User: The target is a bacterial HTH cro/C1-type domain-containing protein.

Target sequence: MAVTYKKLFHLMIDKDVSNAELMEQAGFSANIITRLKRDSYLSLDTIEKICNTLNCGVDDILEFTKEPPEGRND

Starting binder: PSAEERIEEAFKELKKRGKKDSKYALIDVIYLMWNLADDGKTKELIELIKKTAKFFGDTKILKKILRQSEKSKAADEKIIAKLLKEFLKANQ

Computed backbone of the complex, before any changes:
Amino acid sequence: MAVTYKKLFHLMIDKDVSNAELMEQAGFSANIITRLKRDSYLSLDTIEKICNTLNCGVDDILEFTKEPPEGRND
Amino acid sequence: PSAEERIEEAFKELKKRGKKDSKYALIDVIYLMWNLADDGKTKELIELIKKTAKFFGDTKILKKILRQSEKSKAADEKIIAKLLKEFLKANQ
Repeated sequence: MAVTYKKLFHLMIDKDVSNAELMEQAGFSANIITRLKRDSYLSLDTIEKICNTLNCGVDDILEFTKEPPEGRND
Repeated sequence: PSAEERIEEAFKELKKRGKKDSKYALIDVIYLMWNLADDGKTKELIELIKKTAKFFGDTKILKKILRQSEKSKAADEKIIAKLLKEFLKANQ
């Protein structure tokens, strides 16, 4: 089981929000940005701060990854 | 999987989606750059930069990544910015 924050980074591009702006507006450290880039688990409190900052839901910033089904068609 | 295999898989996926999806391609490439830099895979990061330029046929996406990376104080982004500056200077 794993997580990805690619949806978050796509959303940030759409909203013109940089990593530095997210840190400042959400009030968390650069270590949190590093963990996002590494697809590391974060506390729910940190996830809440991101969602409040971007005015979105959890489903807009992360998804749990499973191995995508490999197409067995040749 | 090795870093080389991760790079190859990333470009396979970009091919499937079509490179015209440039903002998504940006995130896929930069995501891999962050991970390679953090893992100390400098040679592989240089290879990724070269492959990115070749895949898109220009350096526009690399210049966008450089501008973003220069604004950051994070160690991984400093490494990326340094290597991109060197690549872009060498390939003028």

Reply: All structures and outcomes here are computed predictions, untested by experiment.

User: The first trial swaps Y to N at position 24 of the binder, where the tyrosine rests against the target's H10. What happens?

Reply: Predicted binding is about the same, so the starting binder remains the working design. N24 still lies against H10 and adds a hydrogen bond to it, which may offset the loss of the ring.

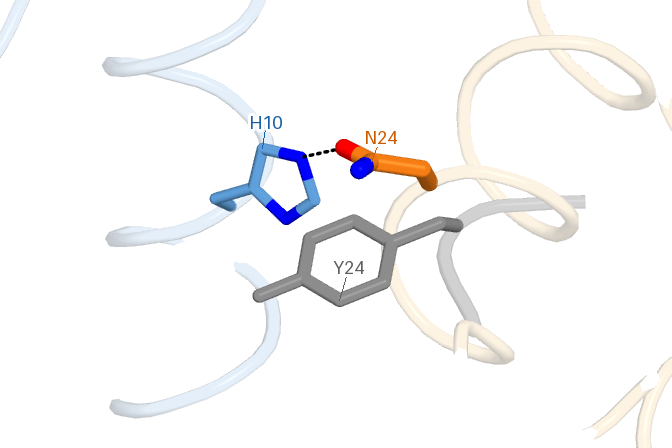
Y to N at position 24 beside the target's H10, with the old side chain gray, the new one orange and target residues blue. The close-ups each come from a single predicted structure, whose polar contacts are dashed; the text counts only contacts that most of the models share.

User: What about Y to E at position 31 with E to F at position 77? Y31 lies against the target's K6, F9 and D39 and hydrogen bonds to that aspartate, while E77 forms a salt bridge with the target's K37.

Reply: The pair is predicted to impair binding severely. The binder cannot be placed reliably, so its new contacts are unknown. Losing either the aromatic packing or the charge pair could be responsible.

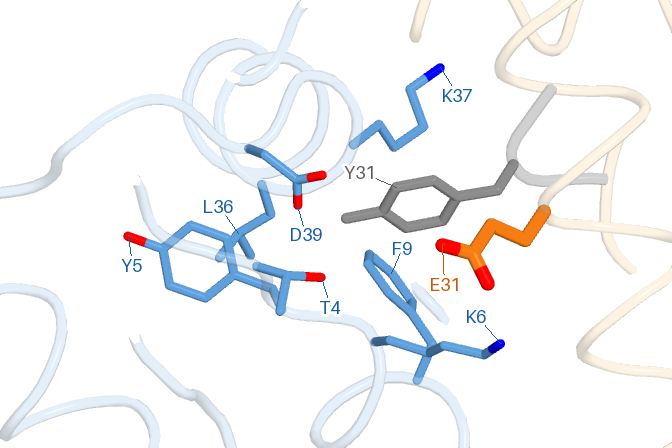
Y to E at position 31, with target residues including K6, F9 and D39.

User: And I to M at position 27 with D to Q at position 39? I27 touches the target's F9, H10 and I13, and the binder's D39 pairs with the target's R38.

Reply: Expected binding hardly moves, and neither swap is kept. M27 meets the target's K6, F9 and H10, while Q39 has no stable partner. Methionine may be a comparable hydrophobic filler and the salt bridge dispensable, though opposing effects could also cancel.

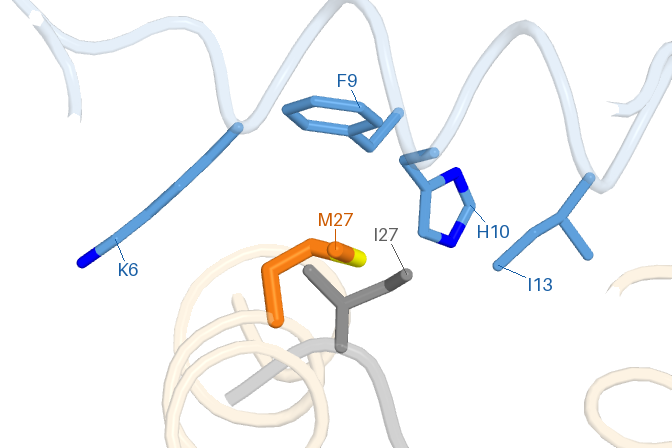
I to M at position 27 among the target's K6, F9, H10 and I13.

User: Back at the tyrosine that leans on the target's H10, what does Y to H at position 24 do?

Reply: It leaves predicted binding roughly level. The binder shifts, with H24 hydrogen bonding to the target's H10 and D14 and touching H10 and I13. The binder's K23 also reaches I13. Extra contacts evidently need not add up to a gain.

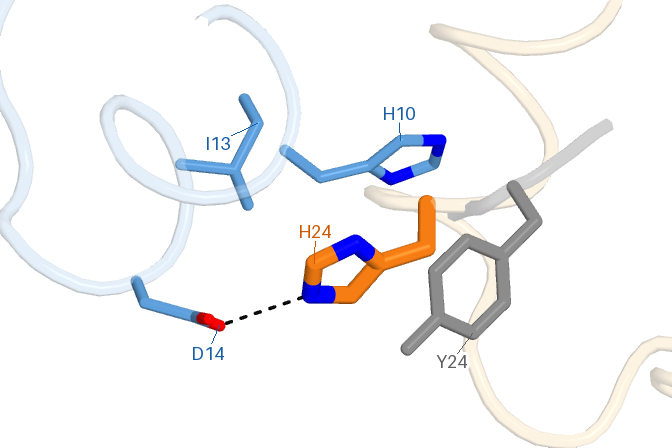
Y to H at position 24 near the target's H10, I13 and D14.

User: The binder's W34 sits against the target's F9 and K37. How does W to S at position 34 fare?

Reply: This is predicted to impair binding, and no dependable bound arrangement emerges. Serine is probably too small and polar to replace an indole covering a phenyl ring and a lysine's carbon chain.

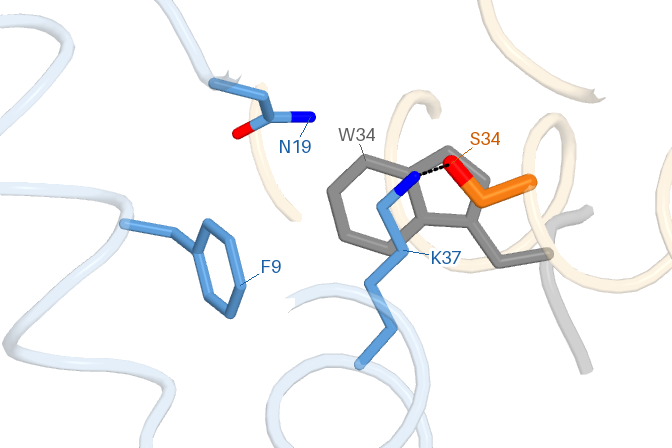
W to S at position 34 with the target's F9, N19 and K37.

User: What of L to F at position 26, where leucine only grazes the target's I13?

Reply: No real change in binding is predicted, so leucine stays. F26 settles against I13 and the binder's K23 meets the target's H10, but the binder's D39 loses its bridge to the target's R38. These changes may balance out.

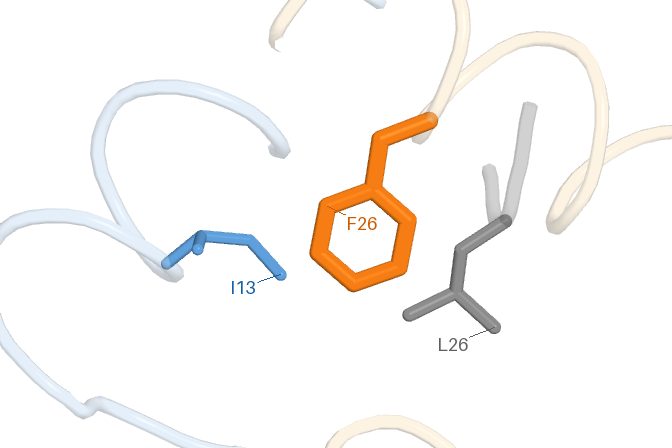
L to F at position 26 beside the target's I13.

User: Suppose the swap is E to Q at position 77, at the salt bridge with the target's K37?

Reply: The prediction is impaired binding, with the binder's placement uncertain. Glutamine has nearly the shape of glutamate without the charge, which suggests that the charge matters here.

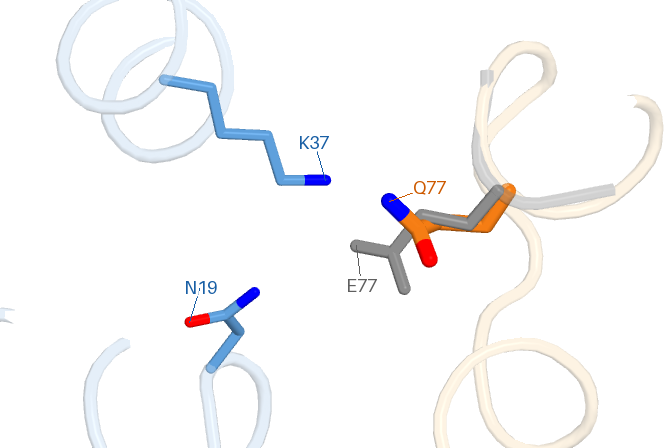
E to Q at position 77, laid onto the working design's pose, with the target's N19 and K37.

User: Next is Y to M at position 31 with D to A at position 76. Y31 contacts the target's K6, F9 and D39, and D76 forms another salt bridge to its K37.

Reply: Together they are predicted to impair binding greatly, leaving no trustworthy complex. Methionine lacks the ring and hydroxyl, and alanine lacks the charge, so either might account for it.

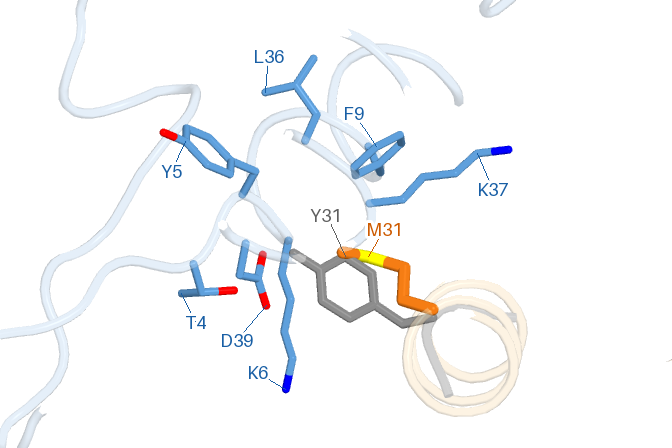
Y to M at position 31, with target residues including K6, F9 and D39.

User: What if that aspartate facing the target's K37 changes alone, D to L at position 76?

Reply: That is enough to impair predicted binding sharply, and the binder finds no clear position. Leucine cannot pair with the lysine's charge. Taken with the result at position 77, this suggests K37 needs both acidic partners.

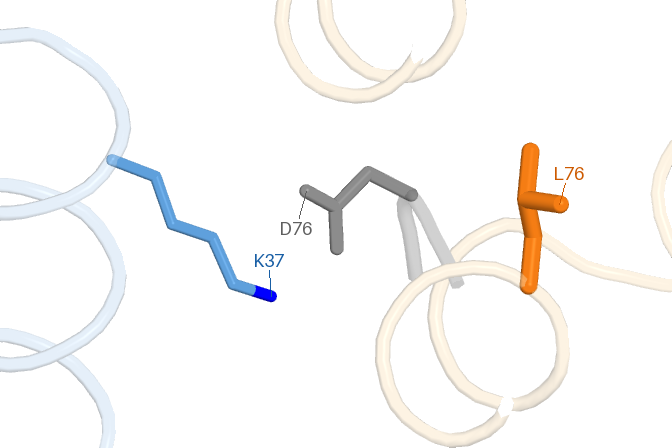
D to L at position 76, laid onto the working design's pose, with the target's K37.

User: How about W to Q at position 34, replacing the ring that covers the target's F9 and K37?

Reply: Binding is predicted to be impaired, with no reliable contacts to read. Glutamine is longer than serine yet also falls short, pointing to a need for a broad, largely nonpolar surface.

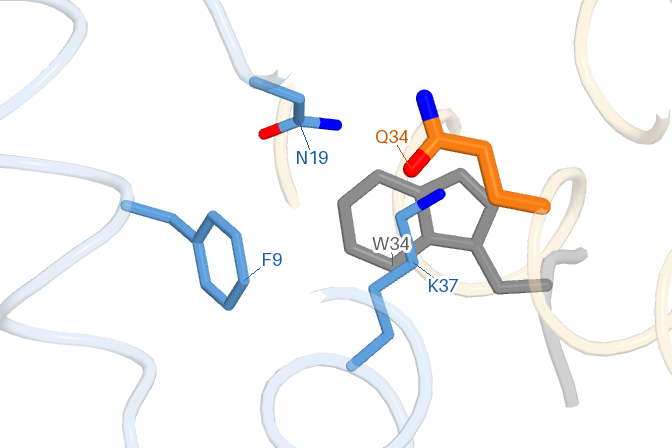
W to Q at position 34 with the target's F9, N19 and K37.

User: The binder's first residue has no lasting contact with the target. What comes of P to Q at position 1?

Reply: Modelled binding is essentially unchanged, and the working design is still the starting one. Q1 just brushes the target's E70, probably too lightly to matter.

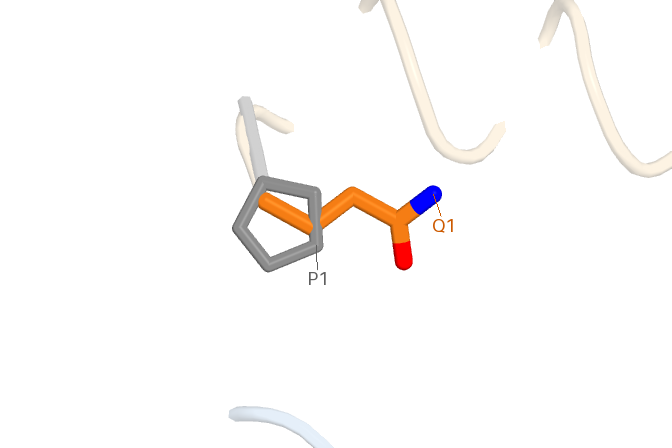
P to Q at position 1, with the old binder laid onto the new pose and no target residue close enough to draw.

User: And N to Q at position 35? This asparagine, in the binder's second helix, scarcely reaches the target's K37 and R38.

Reply: The swap is predicted to improve binding and enters the working design. Q35 hydrogen bonds to the target's K37 backbone and to its D39, plausibly because an extra methylene brings the amide within reach. The binder also shifts: its P1 makes a backbone hydrogen bond with the target's E70, its R6 rests on the target's P69, and its D39 lets go of the target's R38.

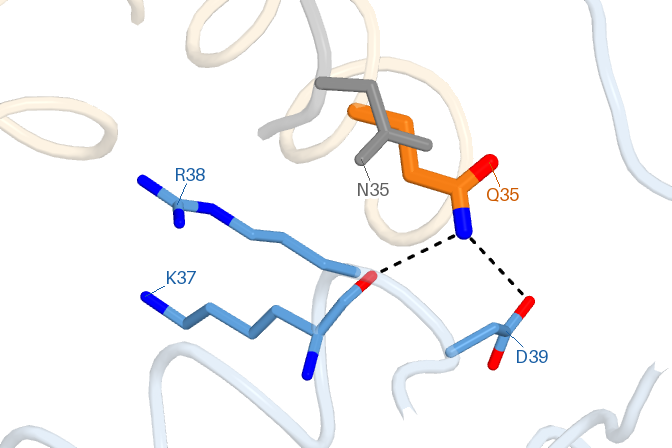
N to Q at position 35 near the target's K37, R38 and D39.

User: From there, what about K to E at position 23 with E to N at position 77? The old residues form salt bridges with the target's D14 and K37, respectively.

Reply: They are predicted to impair binding heavily. Both bridges vanish, with E23 only skimming the target's H10 and D14, and N77 its N19. The binder's Y24 loses its hold on D14, although its D28 gains a bridge to the target's K6. Repulsion between E23 and D14 may add to the cost of neutralizing position 77, but the two cannot be separated.

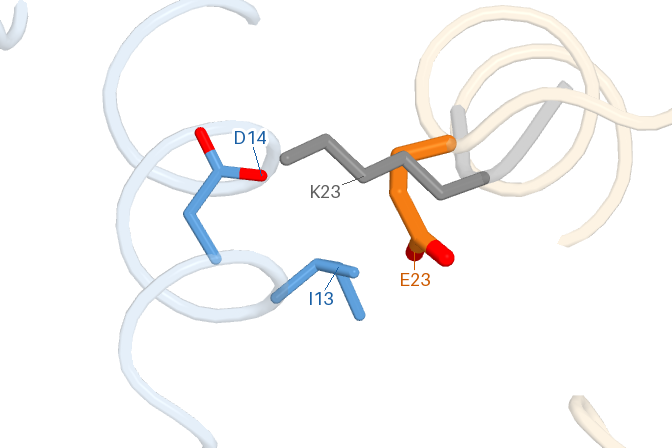
K to E at position 23 beside the target's I13 and D14.

User: Consider Q to S at position 35 with D to P at position 76. Q35 hydrogen bonds to the target's K37 backbone and D39, and D76 pairs with K37.

Reply: A large impairment of binding is predicted, without a settled complex. Serine is likely too short for those bonds, while proline removes a charge and may distort the binder's fifth helix.

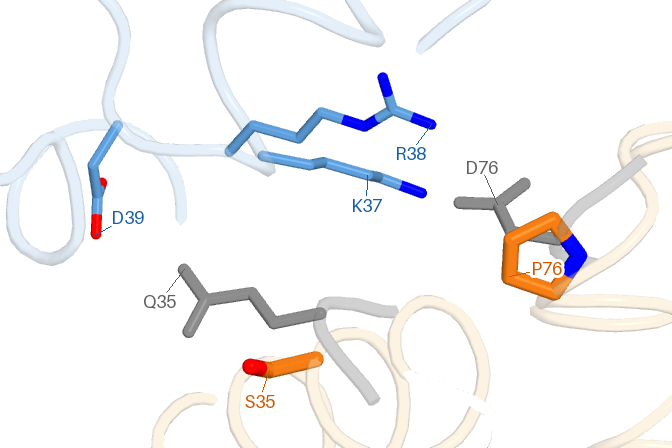
Q to S at position 35 and D to P at position 76, with the target's K37, R38 and D39.

User: The binder's R17 lies in a loop, in faint contact with the target's H10. What does R to E at position 17 do?

Reply: It is predicted to improve binding greatly and is carried forward. E17 makes no persistent contact with the target, so contacts do not explain the gain. A longer-range charge effect or a steadier binder loop is possible.

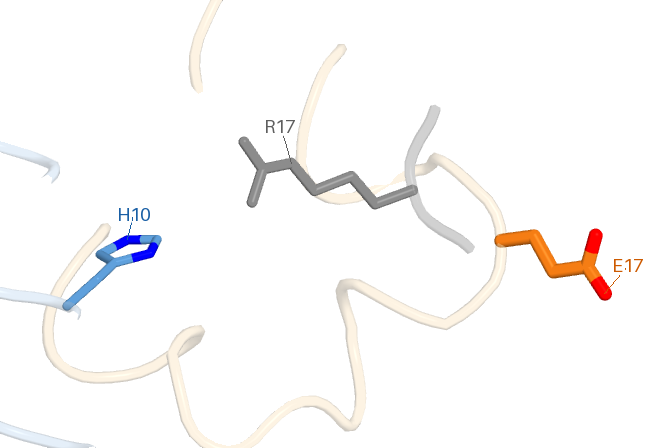
R to E at position 17 with the target's H10.

User: What follows from Y to T at position 24 with W to V at position 34? Y24 now lies against the target's H10, I13 and D14 and hydrogen bonds to D14, while W34 covers its F9 and K37.

Reply: This combination is predicted to impair binding badly, and the bound geometry is unresolved. Both aromatic rings give way to small, branched side chains that probably cover less surface and suit a helix less well.

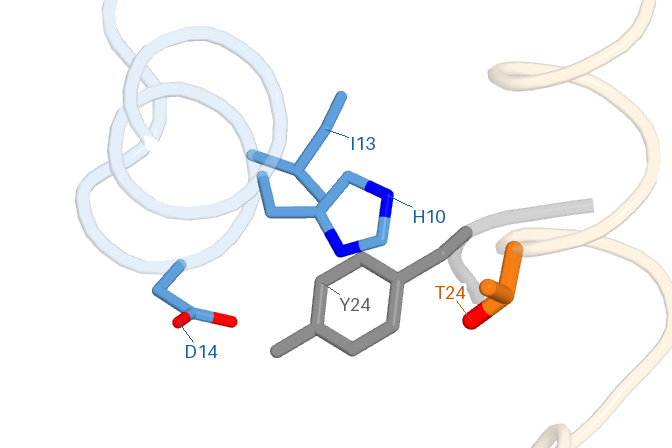
Y to T at position 24, laid onto the working design's pose, with the target's H10, I13 and D14.

User: And L to Y at position 26, where leucine currently has no regular partner on the target?

Reply: Tyrosine here is predicted to impair binding. It reaches the target's I13, as phenylalanine does without benefit in the starting binder, so that contact does not explain the loss. The hydroxyl or the changed working design may make the ring harder to accommodate.

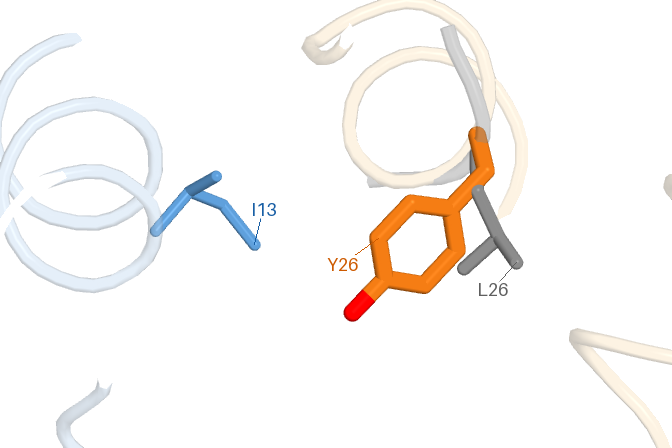
L to Y at position 26 beside the target's I13.

User: What about Y to W at position 24, again at the tyrosine contacting the target's H10, I13 and D14?

Reply: Predicted binding is strongly impaired, and no credible placement appears. Tryptophan may be too bulky, and it lacks the tyrosine's hydroxyl. That fits the tolerance of smaller asparagine and histidine in the starting binder.

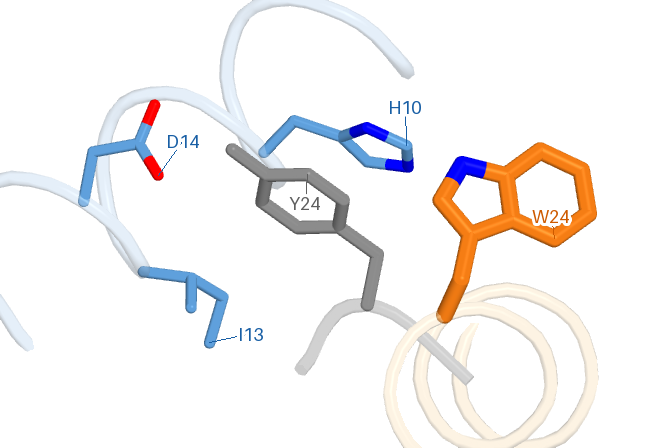
Y to W at position 24, laid onto the working design's pose, with the target's H10, I13 and D14.

User: How does I to R at position 30 with D to L at position 38 turn out? I30 has no consistent target contact, and D38 lies against the target's R38 in a salt bridge.

Reply: The pair is predicted to improve binding, and both swaps are kept. L38 nestles against the target's T34, K37 and R38, and the binder's W34 gains contact with the target's N19. Broader nonpolar packing may outweigh the lost bridge. R30 has no stable target partner, but an indirect contribution cannot be excluded.

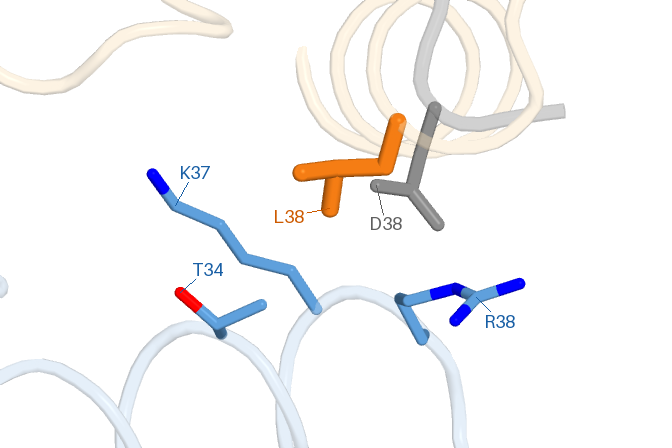
D to L at position 38 among the target's T34, K37 and R38.

User: Which design comes out best overall?

Reply: The current working design does, with predicted binding far better than at the start. It carries R to E at position 17, I to R at position 30, N to Q at position 35 and D to L at position 38.

Final binder: PSAEERIEEAFKELKKEGKKDSKYALIDVRYLMWQLALDGKTKELIELIKKTAKFFGDTKILKKILRQSEKSKAADEKIIAKLLKEFLKANQ

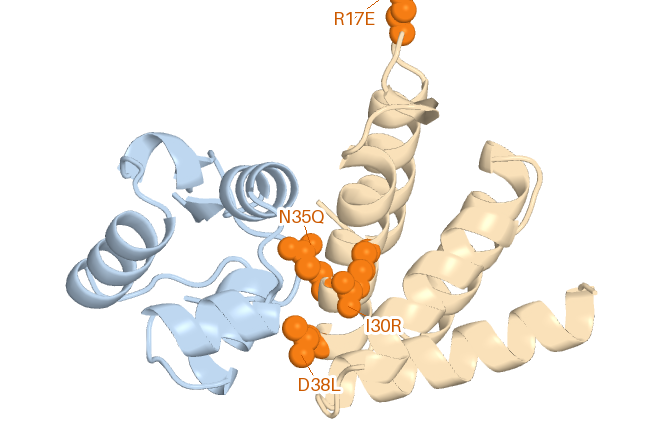
The whole final complex, with the target pale blue, the binder pale orange and side chains that differ from the start as orange spheres.

User: So what does this target want from a binder?

Reply: The predictions favor surrounding the target's K37, with acidic side chains at binder positions 76 and 77 for its charge, tryptophan at 34 across it and F9, and glutamine at 35 to reach its backbone. Leucine at 38 extends that packing, though it is tested only alongside arginine at 30.

Along the target's helix from K6 to D14, they favor tyrosine at binder position 31 and lysine at 23, both judged only from paired swaps, and a hydrophobic residue at 27. Position 24 appears to suit a hydrogen-bonding side chain no larger than tyrosine. Outside the main contacts, glutamate is strongly preferred to arginine at 17.

The predictions argue against removing the charge at binder position 76 or 77, shrinking 34, or placing tryptophan at 24 or tyrosine at 26.